# Minibinder mutations against methylmalonyl-CoA epimerase

Target, methylmalonyl-CoA epimerase: MTFGPITLDHIGVAAPLLDTAAPFWTLLGLVQGDHDERVEDQGVVTRFFATNDQGTRPPARIELLEPTGPDTPIGRFLERRGPGVQQVCFRVGDLDGLIRHLMENGVRMIDETPRQGAGGMRIAFVHPKSTGGVLVELASPGHGA

Starting binder: SRRERMLRSMRYNLAAFILQAYQDGKEYSEEEFKEYIFDYRKKRGYSEEEIEEVFEEYKRLLR

Backbone model:
């Protein structure tokens, strides 16, 4: 792979209530994060559950997504689709190179160049028409983050 | 910064909105997305000018 490693960063799962959804993931053996994060501008409260395989750093995670209200992205997702996987995020070594490669091979991008994301990450979303209907986020660490 | 937070969050909001349109078998509507994010961003104290500036940056991504 000429674009560096590609690893699973997280899977975003929409749920009406974090506390109702969380027990399965802890019973499965994932490690629940220390506290929930409220992201008002995204209209969501998130809770992470980390896989406990120490081979990949940071480990892949489940991200539970509770809406802060019905007129939020996750609120609308729940209304139309019910609880379920909302997105999948991969970490990428060479994000700029991968985007060019995908586009050269006919993949439709939502973001044709990397943009600033959460936690100092550079991100780009792939259009679900090119992924078989899955919202895919690609992320890499940003310089100076 | 306040603008940087709004820009970062708008990318996630846009992606979710595009997913919803795709799942509904609908064409993306810029007017509907703009209405969607302006309403709740104004409730959080962002000015229309701040929201419009960030929205114009995203127009290049909606082709």
């Amino acid at each position: 792979m000429t674009f560096g490693p590609i690893t699973l960063d997280h899977i975003g799962v929409a749920a009406p209530l974090l506390d109702t959804a969380a027990p399965f993931w802890t019973l499965l053996g994932l490690v629940q994060g220390d506290h929930d994060e409220r992201v008002e501008d995204q209209g969501v409260v998130t809770r992470f559950f980390a896989t406990n395989d120490q081979g990949t750093r940071p480990p892949a995670r489940i991200e539970l997504l509770e809406p802060t209200g019905p007129d939020t992205p996750i609120g609308r997702f729940l209304e139309r689709r019910g609880p379920g996987v909302q997105q999948v995020c991969f970490r990428v070594g060479d994000l700029d190179g991968l985007i060019r490669h995908l586009m050269e091979n006919g993949v439709r991008m939502i973001d044709e160049t990397p943009r600033q994301g959460a936690g100092g990450m550079r991100i780009a979303f792939v259009h679900p028409k090119s992924t078989g209907g899955v919202l895919v986020e690609l992320a890499s660490p940003g310089h100076g983050a | 910064s306040r603008r940087e937070r709004m820009l970062r969050s708008m990318r996630y909001n846009l992606a979710a909105f595009i997913l919803q349109a795709y799942q509904d078998g609908k064409e993306y509507s810029e007017e509907e997305f703009k209405e969607y994010i302006f309403d709740y961003r104004k409730k959080r104290g962002y000015s229309e000018e701040e929201i419009e500036e960030v929205f114009e940056e995203y127009k290049r991504l909606l082709r």

Every structure and binding verdict here comes from computational prediction, not measurement.

## Round 1: E4→R/I18→R/D24→N

The predicted verdict on E4→R/I18→R/D24→N is strongly detrimental. In the starting binder's first helix, I18 rests against target I110 and H127, D24 forms a salt bridge with target R80, and E4 has no steady partner. The mutant cannot be placed reliably. Charge at a hydrophobic position and a lost ion pair are both plausible causes. The starting design remains the current lead.

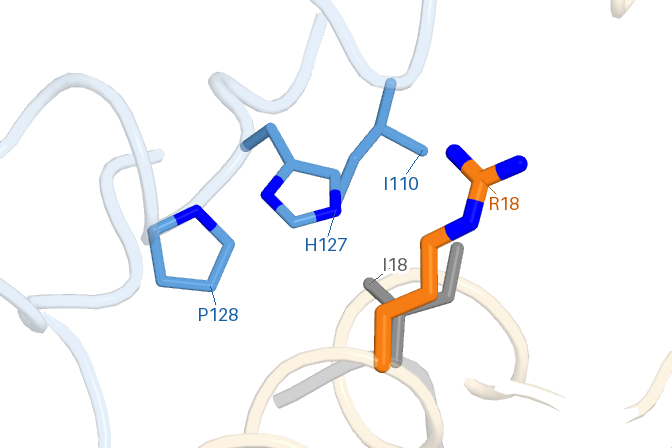
I18→R overlaid on the earlier pose, with the old side chain gray, the new one orange, and target I110, H127 and P128 blue. The close-ups each come from a single predicted structure, whose polar contacts are dashed; some don't hold up in repeat predictions, and the text doesn't count them.

## Round 2: R11→Q

As far as predicted binding goes, R11→Q is neutral. On helix 1, arginine pairs with target D111 but also lies against the positively charged R115. In a shifted pose, glutamine instead touches target G117 and I123 and hydrogen-bonds to E137 and the A118 backbone. The trade appears even, and the mutation is not kept.

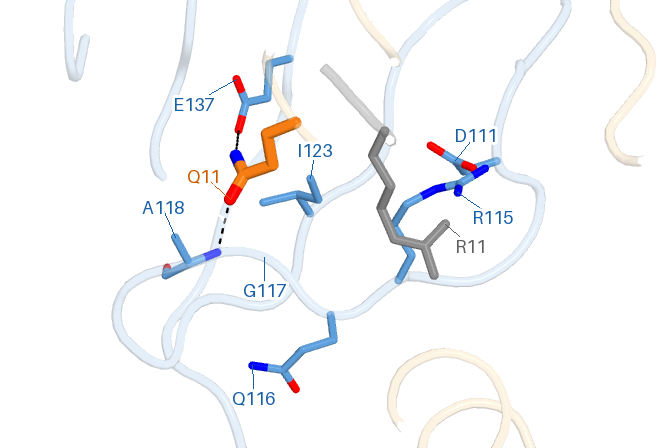
R11→Q with target D111, R115, G117, A118, I123 and E137.

## Round 3: A15→V

The A15→V mutant looks like a wash in the model. This helix 1 alanine sits against target F125 and L135, and valine also reaches I110. The pose shifts, making some hydrogen bonds and breaking others, which may offset the added hydrophobic contact. Alanine stays.

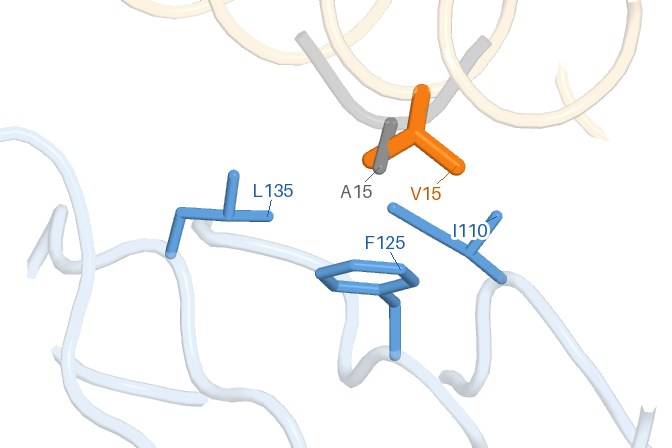
A15→V with target I110, F125 and L135.

## Round 4: L19→A/Q23→R/L61→E

Prediction places L19→A/Q23→R/L61→E level with the current lead. On helix 1, shortening L19 gives up target F77 and P128 but retains L135. Binder R23 stays against target R81, despite their like charges, and adds hydrogen bonds to it and the G133 backbone. On helix 3, E61 engages target R115, which leucine only grazes. Gains may balance losses, and the set is dropped.

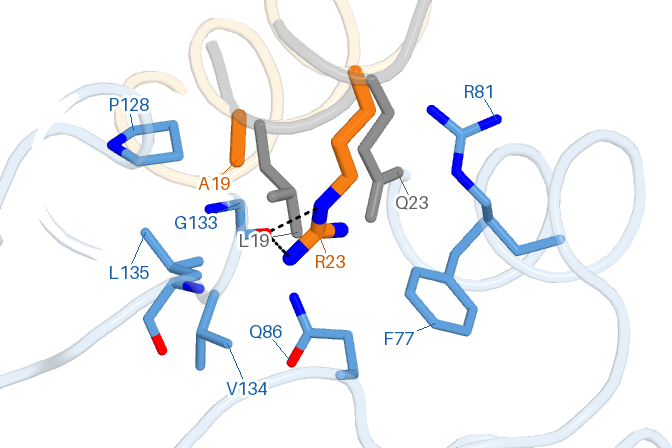
Q23→R and L19→A with target F77, R81, P128, G133 and L135.

## Round 5: D24→P

D24→P is flagged as probably much looser than the current lead in the model. Aspartate pairs with target R80, whereas the proline mutant has no dependable bound structure. Proline removes the charge and cannot donate a backbone hydrogen bond, so it may also distort the end of helix 1. D24 stays.

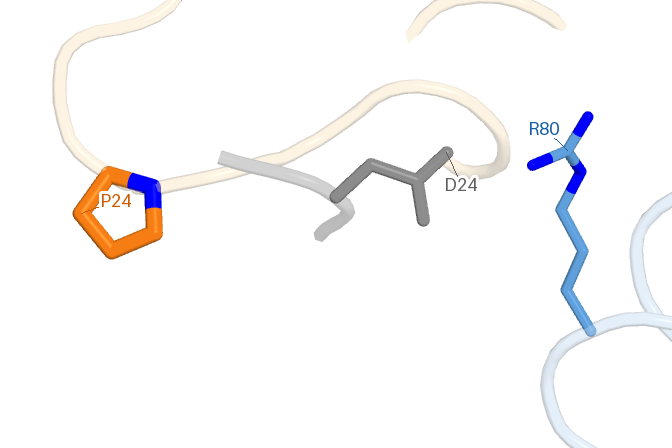
D24→P overlaid on the earlier pose, beside target R80.

## Round 6: Y12→I

Following Y12→I, the binder is predicted to bind far more weakly. Tyrosine extends from helix 1 to target Q42, I123 and F125, and hydrogen-bonds to E137 and the A118 backbone. With isoleucine, the binding mode is uncertain. A shorter, β-branched side chain may lack the reach or shape this site needs, and the current lead stands.

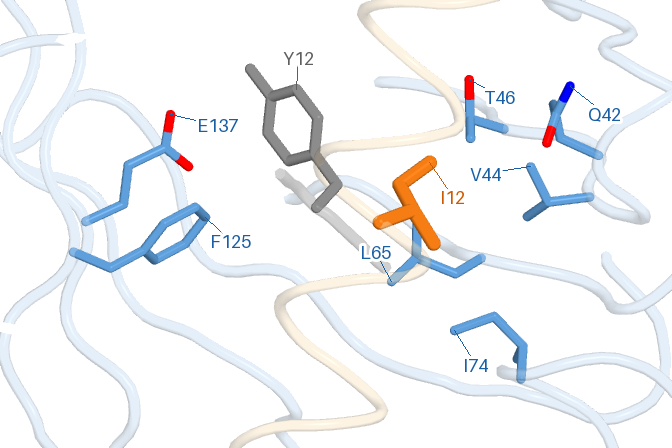
Y12→I with target Q42, V44, I74, F125 and E137.

## Round 7: R11→L/Y12→T/D24→Y

For R11→L/Y12→T/D24→Y, the computed verdict is severely detrimental. The mutations remove the charges that pair with target D111 and R80, along with the ring at binder position 12, and no trustworthy pose emerges. Threonine is short and β-branched like isoleucine, but its share of the loss cannot be separated. None is kept.

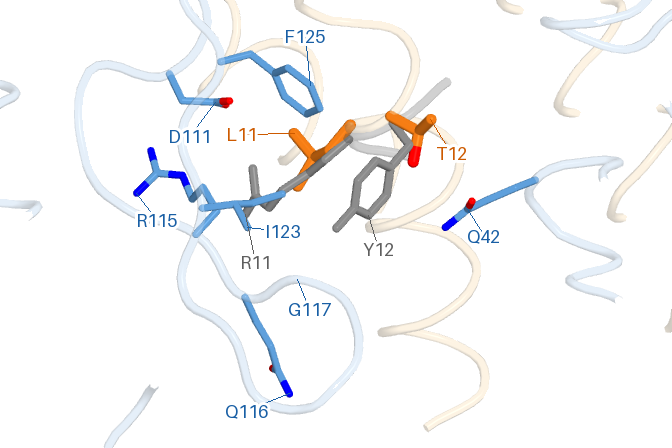
Y12→T and R11→L overlaid on the earlier pose, with target Q42, D111, R115, I123 and F125.

## Round 8: Y22→D

In terms of modelled binding, Y22→D is neutral. Late in helix 1, tyrosine lies across target P128, K129 and G133. Aspartate keeps the P128 contact and forms a salt bridge with K129, so charge pairing may compensate for the lost ring. The current lead keeps Y22.

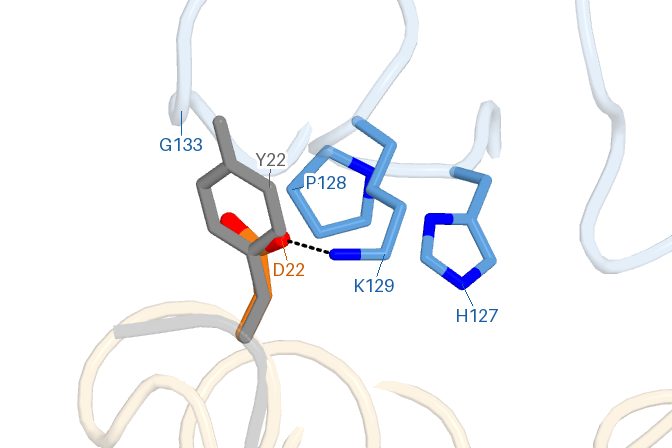
Y22→D with target H127, P128, K129 and G133.

## Round 9: Y12→K

The Y12→K mutant looks like a draw in the prediction. Lysine still meets target Q42 and F125, though it loses I123 and tyrosine's hydrogen bonds. Set beside the isoleucine result, this suggests that reach and shape matter more here than those bonds. The current lead is unchanged.

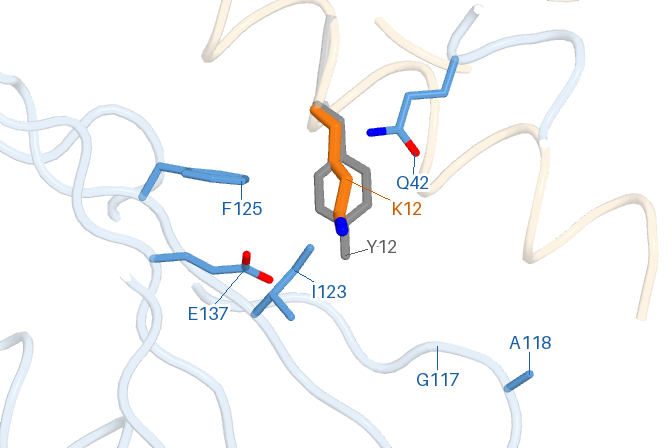
Y12→K with target Q42, A118, I123, F125 and E137.

## Round 10: R5→D/Y12→Q/L19→P

Modelling puts R5→D/Y12→Q/L19→P far below the current lead. Binder R5 only brushes target D41, while Y12 and L19 cover hydrophobic surface that includes target F125 and F77. The mutant yields no reliable complex and is discarded. Proline within helix 1 is a likely cause, though the other mutations may contribute.

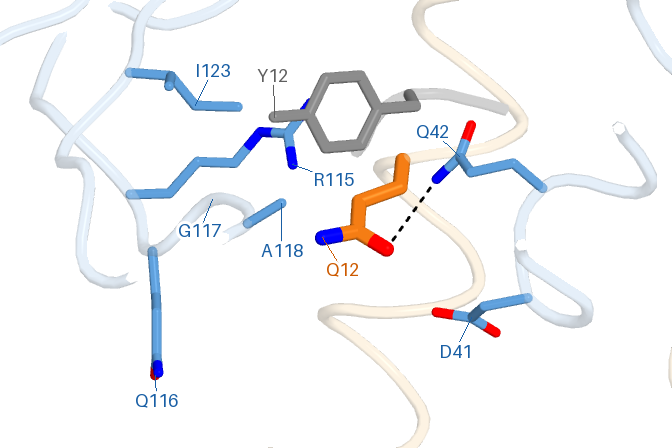
Y12→Q with target D41, Q42, A118 and I123.

## Round 11: Y58→F

Y58→F is flagged as probably tighter than the current lead in the model. Neither side chain at this helix 3 position makes steady contact with the target. Binder R11 gains packing against target D111, but the contacts do not really explain why losing the hydroxyl helps. This mutant becomes the current lead.

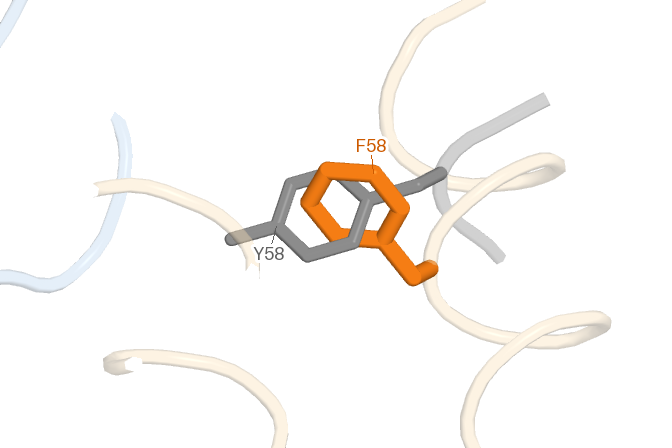
Y58→F with the old binder overlaid on the new pose and no target residue close enough to draw.

## Round 12: R11→H/Y12→F/Q20→E

Following R11→H/Y12→F/Q20→E, the binder is expected to bind more strongly. H11 replaces the salt bridge to target D111 with a hydrogen bond, adds contact with F125 and avoids arginine's like-charge pairing with R115. Binder F12 gives up tyrosine's hydrogen bonds and moves from target G117, I123 and F125 to P73 and I74, retaining Q42.

Further along helix 1, E20 forms salt bridges with target R76 and R80, where glutamine hydrogen-bonds to R80. Better charge matching may explain the gain, although no mutation is tested alone. All three enter the current lead.

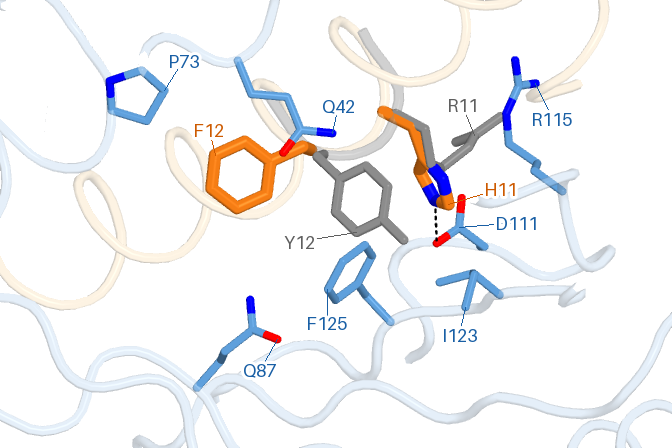
R11→H and Y12→F with target Q42, P73, D111, R115, I123 and F125.

## Round 13: I18→M/L19→Y/E20→D

The predicted verdict on I18→M/L19→Y/E20→D is detrimental. Binder M18 retains target I110 but loses H127. Binder Y19 preserves leucine's contacts and adds target R81, while D20 keeps glutamate's salt bridges. The missing H127 contact is a possible cause, though not an isolated one, and the set is dropped.

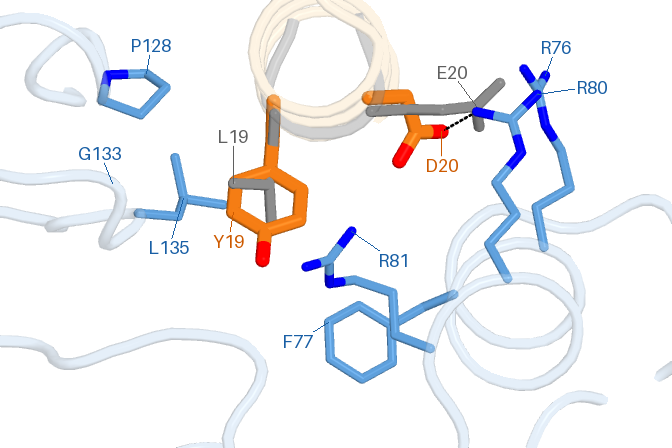
L19→Y and E20→D with target R76, F77, R80, R81, P128 and L135.

## Round 14: F17→I

As far as computed binding goes, F17→I is neutral. Both side chains only skim target R76, suggesting that this helix 1 position contributes little to the interface. F17 stays.

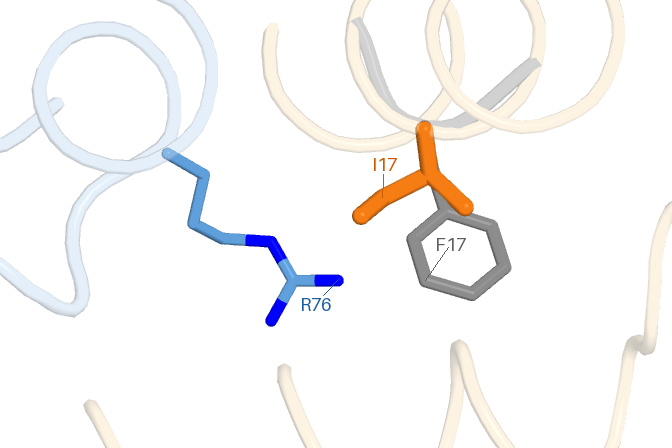
F17→I beside target R76.

## Round 15: I18→L

The I18→L mutant looks like a large step backward in the model. Like methionine, leucine keeps target I110 and loses H127. Binder helix 2 also loses some contacts, including the salt bridge from R44 to target D41, although others appear. Since leucine and isoleucine are isomers, the site seems sensitive to where the side chain branches. I18 stays.

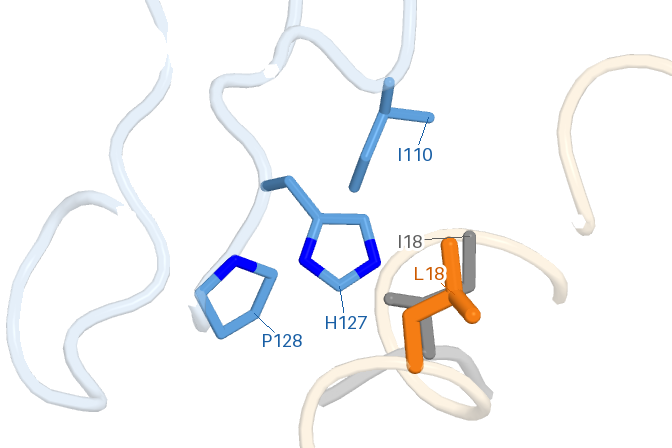
I18→L with target I110, H127 and P128.

## Round 16: Y40→S

Prediction ranks Y40→S alongside the current lead. This helix 2 tyrosine touches target D41 and hydrogen-bonds to the backbone of target E40, whereas serine has no steady partner. Those contacts appear dispensable, and the current lead stays as it is.

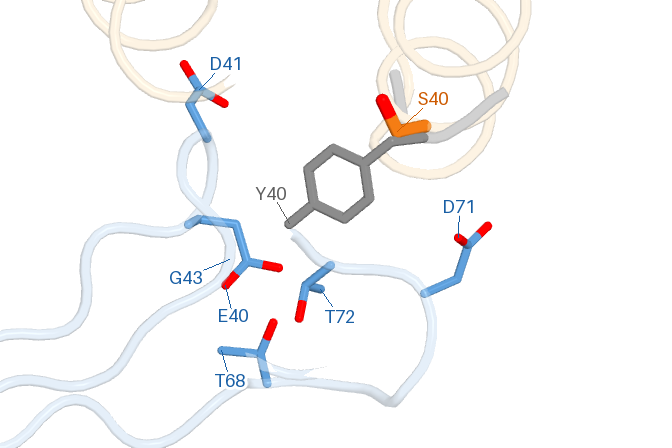
Y40→S with target E40, D41 and D71.

## Round 17: L61→G

L61→G is flagged as probably tighter than the current lead in the model. The helix 3 leucine now rests against target R115, which glycine hardly reaches, and binder S9 gains contact with target Q42. Removing bulk may let the binder settle differently, but the contacts offer no clear explanation. The mutation is carried forward.

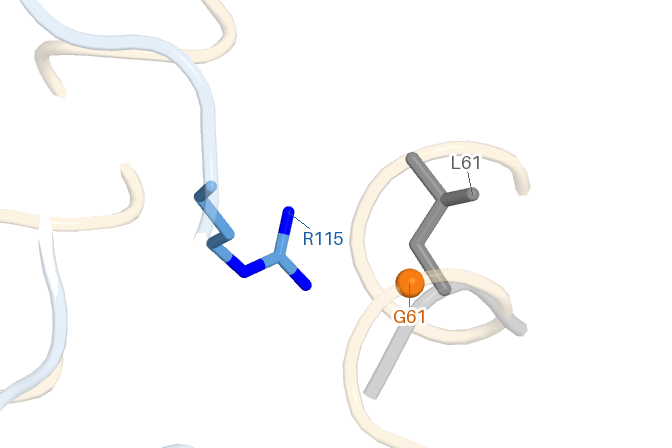
L61→G beside target R115.

## Final design

The best design carries R11→H/Y12→F/Q20→E/Y58→F/L61→G and is predicted to bind far better than the start, with a confidently modelled interface.

Final binder: SRRERMLRSMHFNLAAFILEAYQDGKEYSEEEFKEYIFDYRKKRGYSEEEIEEVFEEFKRGLR

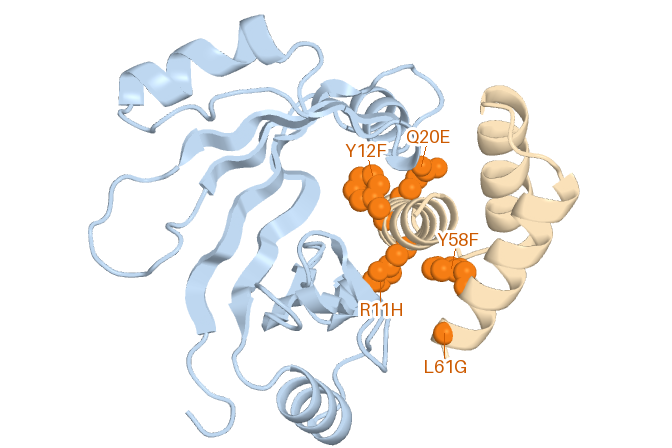
The whole final complex, with the target pale blue, the binder pale orange and side chains that differ from the start as orange spheres.

## What this target wants from a binder

The predictions favor an interface carried by helix 1, with binder A15, I18 and L19 against target I110, F125, H127, L135 and F77. Position 18 does best with isoleucine, while 15 also accepts valine. Position 12 suits an aromatic or long side chain that reaches target Q42. Acids at binder 20 and 24 complement target R76, R80 and R81, and position 11 can use an uncharged polar residue. H11, F12 and E20 are supported only as a set.

On helix 2, R44 pairs with target E40 and D41, though it is never varied. On helix 3, the predictions favor F58 and G61 for unclear reasons. Binder positions 17, 22 and 40 tolerate the substitutions tried.

The predictions argue against replacing I18, even with leucine, against short β-branched residues at 12, and against proline in helix 1.